Scientist: A methionine in a loop stands out at this site, beside strands rich in glutamine and isoleucine. The target is a lipocalin-like domain-containing protein from Chitinophagaceae: MNKIVGFLLLCCTFFACSKADMGGNMPHFSEGTYSGTFQRQNLTSSAGSAITLNFSAGNWHGSSTINKYPALCEGTYMMTSSTISFVNTCTWAPDFDWSLILEGTYEMTSYGDTIVLSKQQNMNTIDIYKLKRM

The starting binder is a nanobody, numbered sequentially rather than by an antibody scheme: EVQLVESGGGLVQPGGSLRLSCAASGSLFNFVNMAWYRQAPGKGRELVAGIRKNGILDYADSVKGRFTISRDNAKNTLYLQMNSLRPEDTAVYYCAFSRINLERATLDVYWGQGTLVTVSS

Predicted complex (target, then binder):
């Protein structure tokens, strides 16, 4: 008798959380701190770099564990329903592959609490960010 | 699992034509790249032609104006029309389809087993 009442209260709480998770209040993207990986992929896999990105008030900043892979730093961003566009406002020396600078438009796909950003650099090369909200 | 089967290779005279086909076991909808590569004896594998998801076409300089890549989404098939063939086009031709695995955030590349094209008099 008392266990059934406790189960019903838990079910109501669970159903309320499920509706919030399943309903239209789940945004694809929210500002905050994300951690994840960057990979530049071609016909063969390459090593990933651990990264952190923070998004706040239309600005971003980030860091990577492998220097200039990618080259992050800071800037501004804009979004559509399916893309995110970065402006990198830092100064970069011309001593590395500047296509590794986080700049320009990425396709954005949300999956649960994970965001995947991708950009085709050329026919053989795609850059992929996997980001999870902290 | 995606399976790719190439066909249409063979022996052809210089100046001749061949049409390669690459049939996929599933829908082309989710692929970010669909391309033809080739590998001549003693050489590395090189891009010949490709279609990006956004419709951008890429061609190697050596085949521009002679080769045409196309796709038929209803048949889940990628094509390579090869005209004005030359001896240096002799190679095993492979199709390659790529898609992003959202769970791992990696690029999954699927390769066919290849079809031999020989251009010889």
């Amino acid at each position: 008798m008392n266990k059934i009442v406790g189960f019903l209260l838990l079910c109501c709480t669970f159903f309320a959380c499920s509706k919030a998770d399943m309903g239209g209040n789940m945004p694809h993207f929210s500002e905050g701190t994300y951690s994840g990986t960057f990979q530049r992929q071609n016909l063969t896999s390459s090593a990933g770099s651990a990264i952190t990105l923070n998004f706040s008030a239309g600005n971003w900043h980030g860091s990577s564990t492998i220097n200039k892979y990618p080259a992050l730093c800071e800037g501004t961003y804009m979004m559509t329903s399916s893309t995110i566009s970065f402006v990198n406002t830092c100064t970069w020396a011309p001593d590395f592959d500047w296509s590794l600078i986080l700049e320009g438009t990425y396709e954005m796909t949300s999956y649960g609490d994970t965001i995947v950003l991708s950009k085709q650099q050329n026919m053989n090369t795609i850059d992929i960010y996997k980001l999870k909200r902290m | 699992e995606v399976q790719l089967v190439e066909s249409g290779g063979g022996l052809v005279q210089p100046g001749g034509s061949l049409r390669l086909s690459c049939a996929a076991s599933g829908s082309l909808f989710n692929f970010v790249n669909m391309a033809w590569y080739r590998q001549a004896p003693g050489k590395g594998r090189e891009l010949v032609a490709g279609i990006r998801k956004n419709g951008i076409l890429d061609y190697a300089d050596s085949v521009k104006g002679r080769f045409t890549i196309s796709r038929d989404n209803a048949k889940n098939t990628l094509y390579l029309q090869m005209n004005s063939l030359r001896p240096e086009d002799t190679a095993v031709y492979y199709c390659a389809f790529s898609r992003i695995n959202l769970e791992r955030a990696t690029l999954d590349v699927y390769w066919g087993q290849g079809t031999l094209v020989t251009v010889s008099s």

Colleague: All structures and outcomes here are computed, so every statement about binding is a prediction from a modeled interface. The starting design has no reliable pose on the target.

Scientist: What does L102P do in the binder's CDR3 loop?

Colleague: It ranks lower than the start. Proline restricts the backbone and removes an amide hydrogen, but neither design docks convincingly, so contacts cannot explain the result.

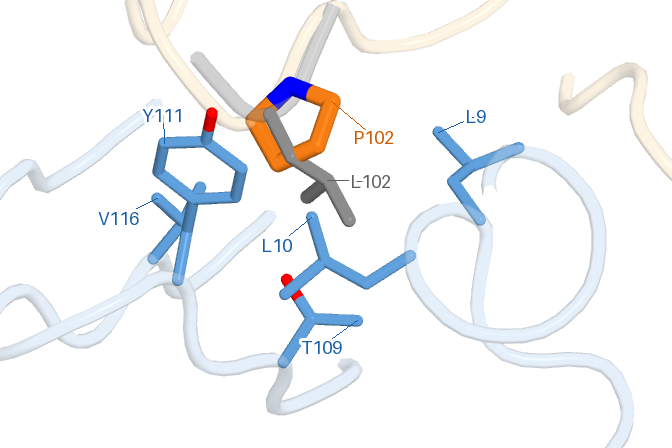
L102P near target Thr109, Tyr111 and Val116, with the old binder laid onto the new pose; the old side chain is gray, the new one orange and target residues blue. In every panel, a dashed line is a polar contact in that particular model; the text follows the consensus of the predictions, so the two can differ.

Scientist: And D58I, in CDR2?

Colleague: The calculation disfavors it. A negative charge gives way to a branched hydrocarbon, and the pose remains too uncertain to say why that matters.

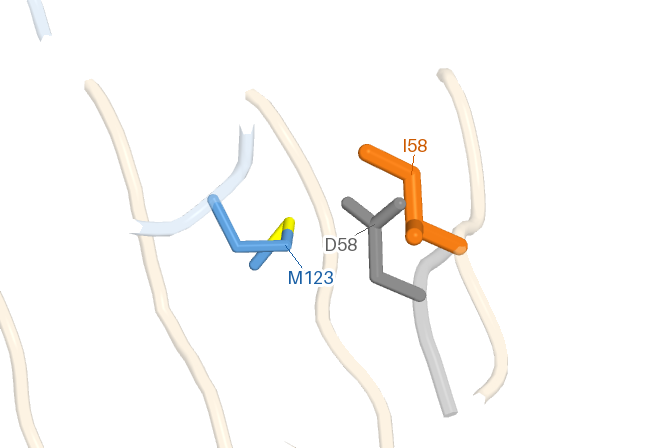
D58I beside target Met123.

Scientist: What about G50F in CDR2, with E103W and T106F in CDR3?

Colleague: Together they are predicted to diminish binding. The added aromatic bulk yields no dependable pose, and no single swap can be blamed.

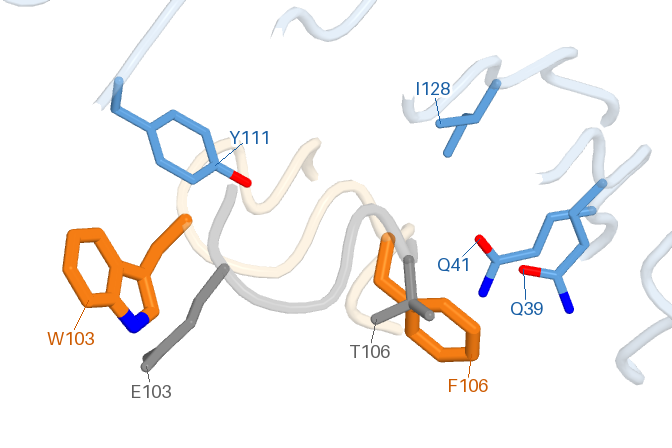
T106F and E103W with target Gln39, Gln41, Tyr111 and Ile128.

Scientist: How does I100V fare in CDR3?

Colleague: It ranks lower. The side chain is one carbon smaller, but there is no trustworthy interface to interpret. The start remains the running best.

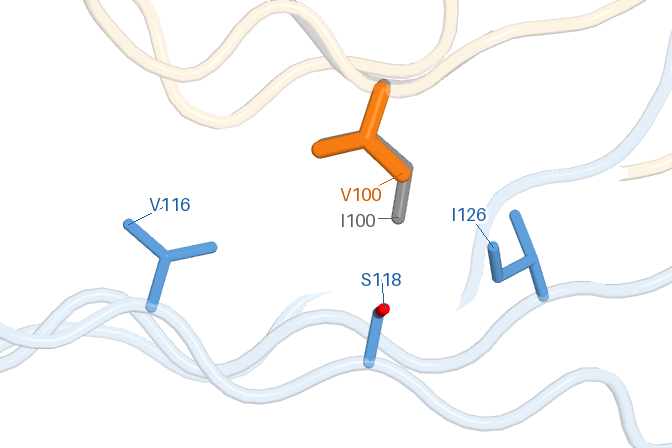
I100V near target Val116, Ser118 and Ile126, with the old binder laid onto the new pose.

Scientist: And V32I, in CDR1?

Colleague: That is predicted to boost binding, and it becomes the running best. A credible pose appears, with binder Ile32 grazing target Gln120 and Ile126. The extra reach may help, though such light contact hardly explains the whole change.

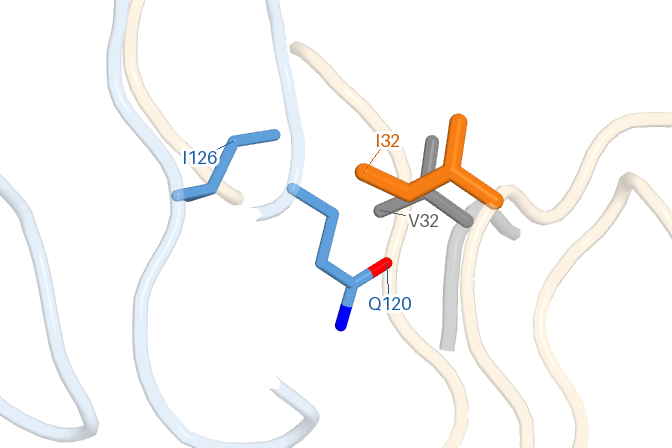
V32I beside target Gln120 and Ile126.

Scientist: What happens with N33S in CDR1, plus R104L and L107A in CDR3?

Colleague: The variant ranks higher, and all three swaps carry forward. Binder Ser33 still rests against target Met123, without the asparagine's hydrogen bond to that residue's backbone. Leu104 brushes target Gln39, where the arginine brushed Lys130, so a pairing of like charges is gone. Ala107 keeps the backbone hydrogen bond to target Gln41 but gives up the leucine's packing on Gln41 and Ile126.

Elsewhere, binder Ile100 shifts from target Ile126 to Ser118 and Ile128, binder Lys53 settles against target Glu107, and binder Trp111 leaves target Leu43. The interface seems to reseat, and the credit belongs to the group.

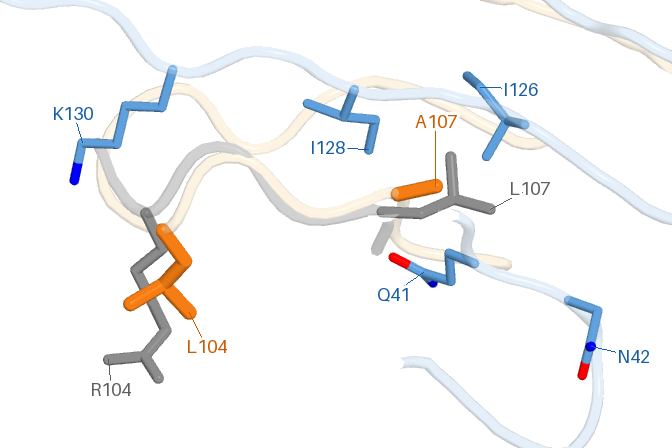
L107A and R104L with target Gln41, Asn42, Ile126, Ile128 and Lys130.

Scientist: What does A105M do in CDR3?

Colleague: It is predicted to be very harmful. Binder Ala105 lies against target Lys130 and hydrogen-bonds through its backbone to target Gln39. With methionine, the model loses any reliable pose, perhaps because there is no room for a long side chain.

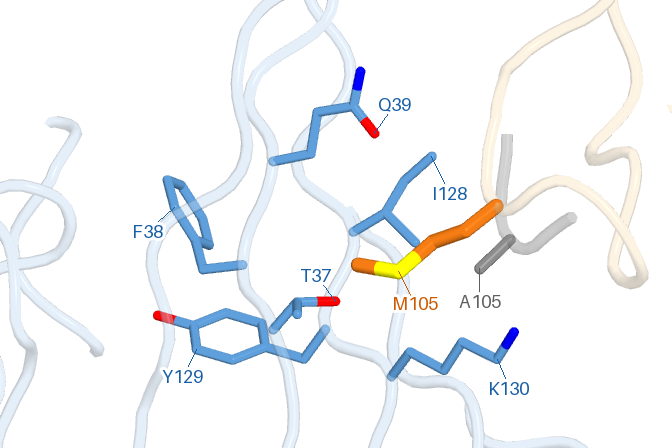
A105M among target Thr37, Gln39, Ile128 and Lys130.

Scientist: And I32D, K53M and A105V together?

Colleague: They rank far lower, with no convincing pose. Aspartate puts a charge where binder Ile32 packed on target Ile126, methionine cannot reproduce binder Lys53's salt bridge with target Glu107, and valine enlarges position 105. Any of these could contribute.

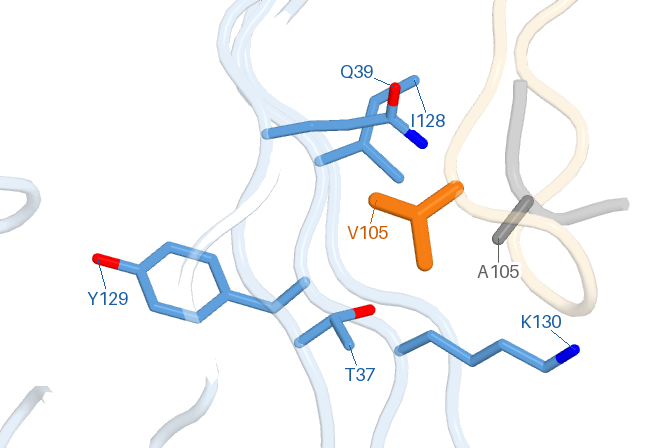
A105V near target Gln39, Ile128 and Lys130, with the variant laid onto the earlier design's pose.

Scientist: What about I100A?

Colleague: The calculation strongly disfavors it. Binder Ile100 packs against target Ser118 and Ile128, and with alanine the pose becomes unreliable. A methyl group is probably too small to cover that stretch of strand.

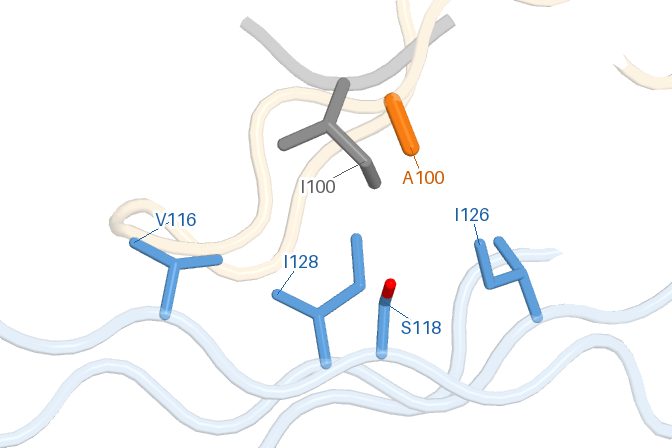
I100A near target Val116, Ser118, Ile126 and Ile128, with the variant laid onto the earlier design's pose.

Scientist: How does A105Q compare with the running best?

Colleague: It is predicted to diminish binding sharply. The alanine's contacts with target Gln39 and Lys130 give way to an uncertain pose. Polar glutamine fares as nonpolar methionine does, which suggests size is the problem.

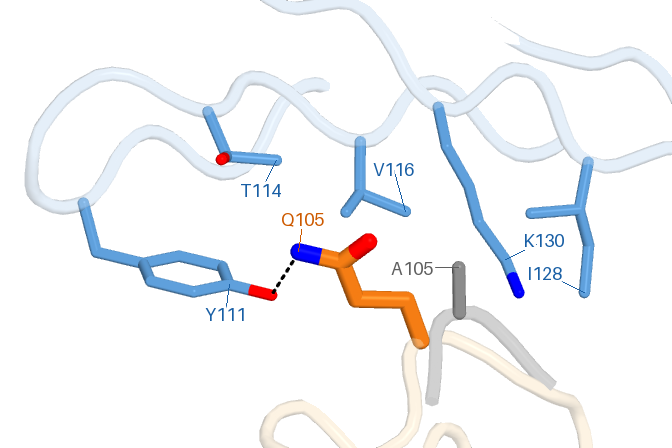
A105Q with target Tyr111, Val116, Ile128 and Lys130.

Scientist: And I51T, in CDR2?

Colleague: It is predicted to be harmless, ranking about level, and is not kept. Either residue only skims target Met123, which may explain the tolerance. Binder Lys53 loses its packing on target Glu107 at no evident cost.

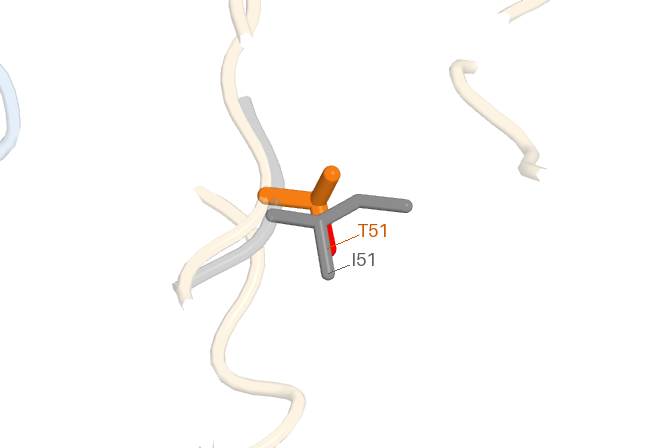
I51T, with no target residue close enough to be drawn.

Scientist: What comes of I32R, T106R and A107L?

Colleague: That variant ranks lower. Binder Arg32 keeps the packing on target Ile126 and adds a salt bridge to Glu107. Arg106 grazes target Gln41 and Ile128, without the threonine's touch on Gln39. Leu107 keeps the backbone bond and again packs on target Gln41 and Ile126.

Binder Arg52 also meets target Asn122, and binder Ala105 bonds to target Gln41. Meanwhile, binder Lys53 loses its packing on target Glu107, and binder Ile100 trades target Ser118 for Ile126. The new contacts do not add up to a better design, and the swaps cannot be judged separately.

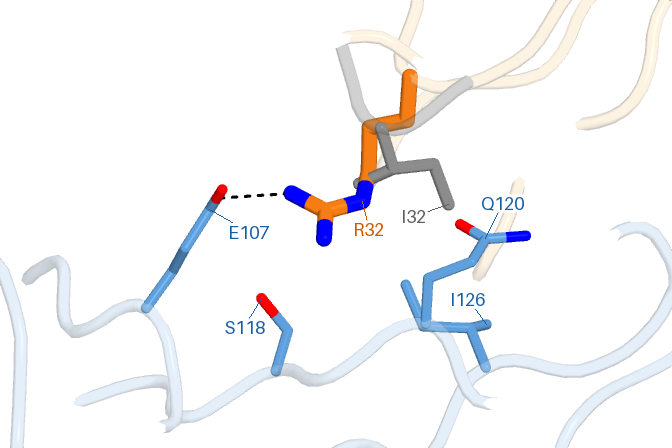
I32R with target Glu107, Ser118, Gln120 and Ile126.

Scientist: What does A107S do alone?

Colleague: It is predicted to be harmful. Serine retains the backbone hydrogen bond to target Gln41 and adds a side-chain bond to it, so the contacts don't explain the drop. Possibly the hydroxyl pays more for leaving water than it recovers.

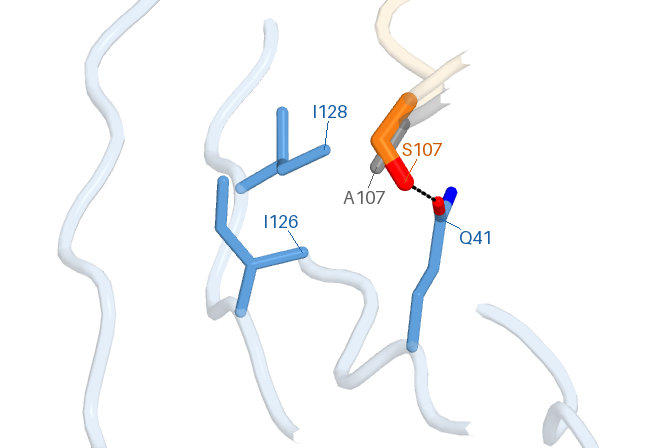
A107S beside target Gln41, Ile126 and Ile128.

Scientist: And I32Q?

Colleague: The calculation favors it, making it the running best. Binder Gln32 packs on target Ile126 as isoleucine did, and its amide hydrogen-bonds to target Gln120. A carbon stem with a neutral polar tip seems to suit this mixed surface, even though binder Ile100 loosens from target Ser118.

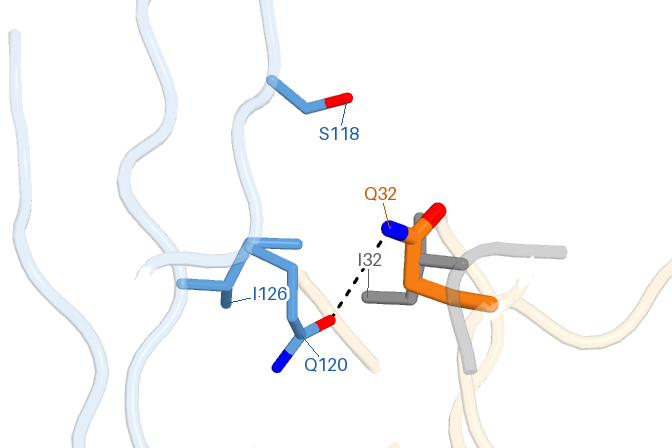
I32Q with target Ser118, Gln120 and Ile126.

Scientist: What does I100V do in this background?

Colleague: It ranks lower. Isoleucine lightly touches target Ser118, Ile126 and Ile128; valine does the same and also skims Val116, while binder Ser33 gains packing on target Gln120. Those contacts show no clear cause, but the results with valine and alanine suggest that side-chain volume matters here.

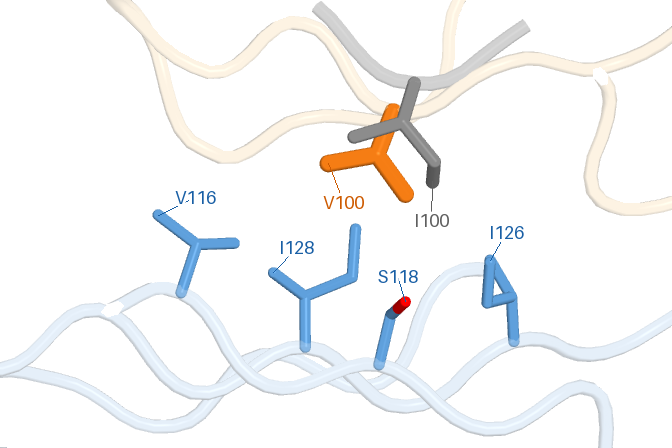
I100V with target Val116, Ser118, Ile126 and Ile128.

Scientist: And A105G?

Colleague: It is predicted to be helpful and is kept. Alanine's packing on target Lys130 becomes glycine's light contact with Gln39, Ile128 and Lys130. Binder Leu102 gains a backbone hydrogen bond to target Lys130, and binder Trp111 returns to target Leu43. Removing the methyl may let the loop settle against the strand, which fits the lower ranking of every variant with a larger residue here.

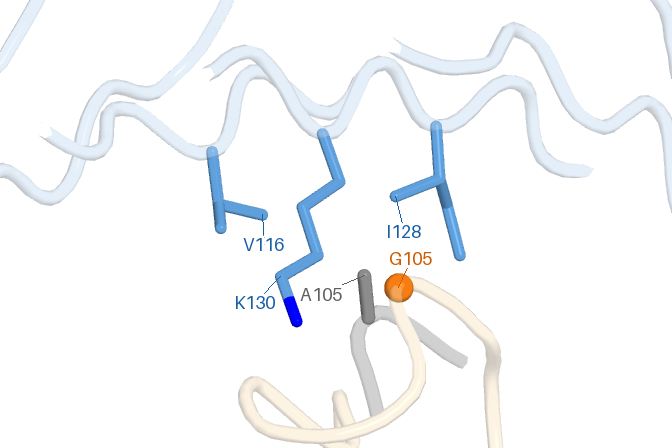
A105G near target Val116, Ile128 and Lys130.

Scientist: Which design is best overall?

Colleague: The one carrying V32Q, N33S, R104L, A105G and L107A. It ranks far higher than the start and has a confidently modeled interface: EVQLVESGGGLVQPGGSLRLSCAASGSLFNFQSMAWYRQAPGKGRELVAGIRKNGILDYADSVKGRFTISRDNAKNTLYLQMNSLRPEDTAVYYCAFSRINLELGTADVYWGQGTLVTVSS

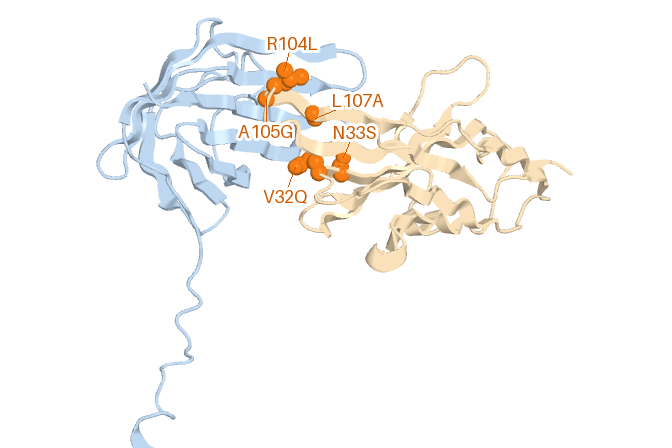
The whole final complex, with the target pale blue, the binder pale orange and side chains that differ from the start as orange spheres.

Scientist: So what does this target want from a binder?

Colleague: The predictions favor a CDR3 that lies close along the strands. Binder Ile100 covers target Ile128, and binder Leu102 packs on target Thr109, Tyr111 and Val116, so both positions appear to suit sizable aliphatic side chains. The binder's backbone supplies hydrogen bonds from Leu102 to target Tyr111 and Lys130, from Glu103 to Lys130, and from Ala107 to Gln41. Glycine is preferred at binder position 105, and alanine over serine at 107.

At binder position 32, the predictions favor glutamine, which packs on target Ile126, although its bond to Gln120 is not seen in the final model. Binder Lys53 offers a positive charge to target Glu107, and binder Arg52 packs on target Gln120 and bonds to its backbone. In the target's loops, Met123 is held by binder Leu47 and Asp58, and Leu43 by the framework aromatics Tyr37 and Trp111, with Tyr37 also hydrogen-bonding to target Asn124.

The predictions argue against bulk at binder position 105, against shrinking Ile100, and against assuming that an extra hydrogen bond or salt bridge makes a better design.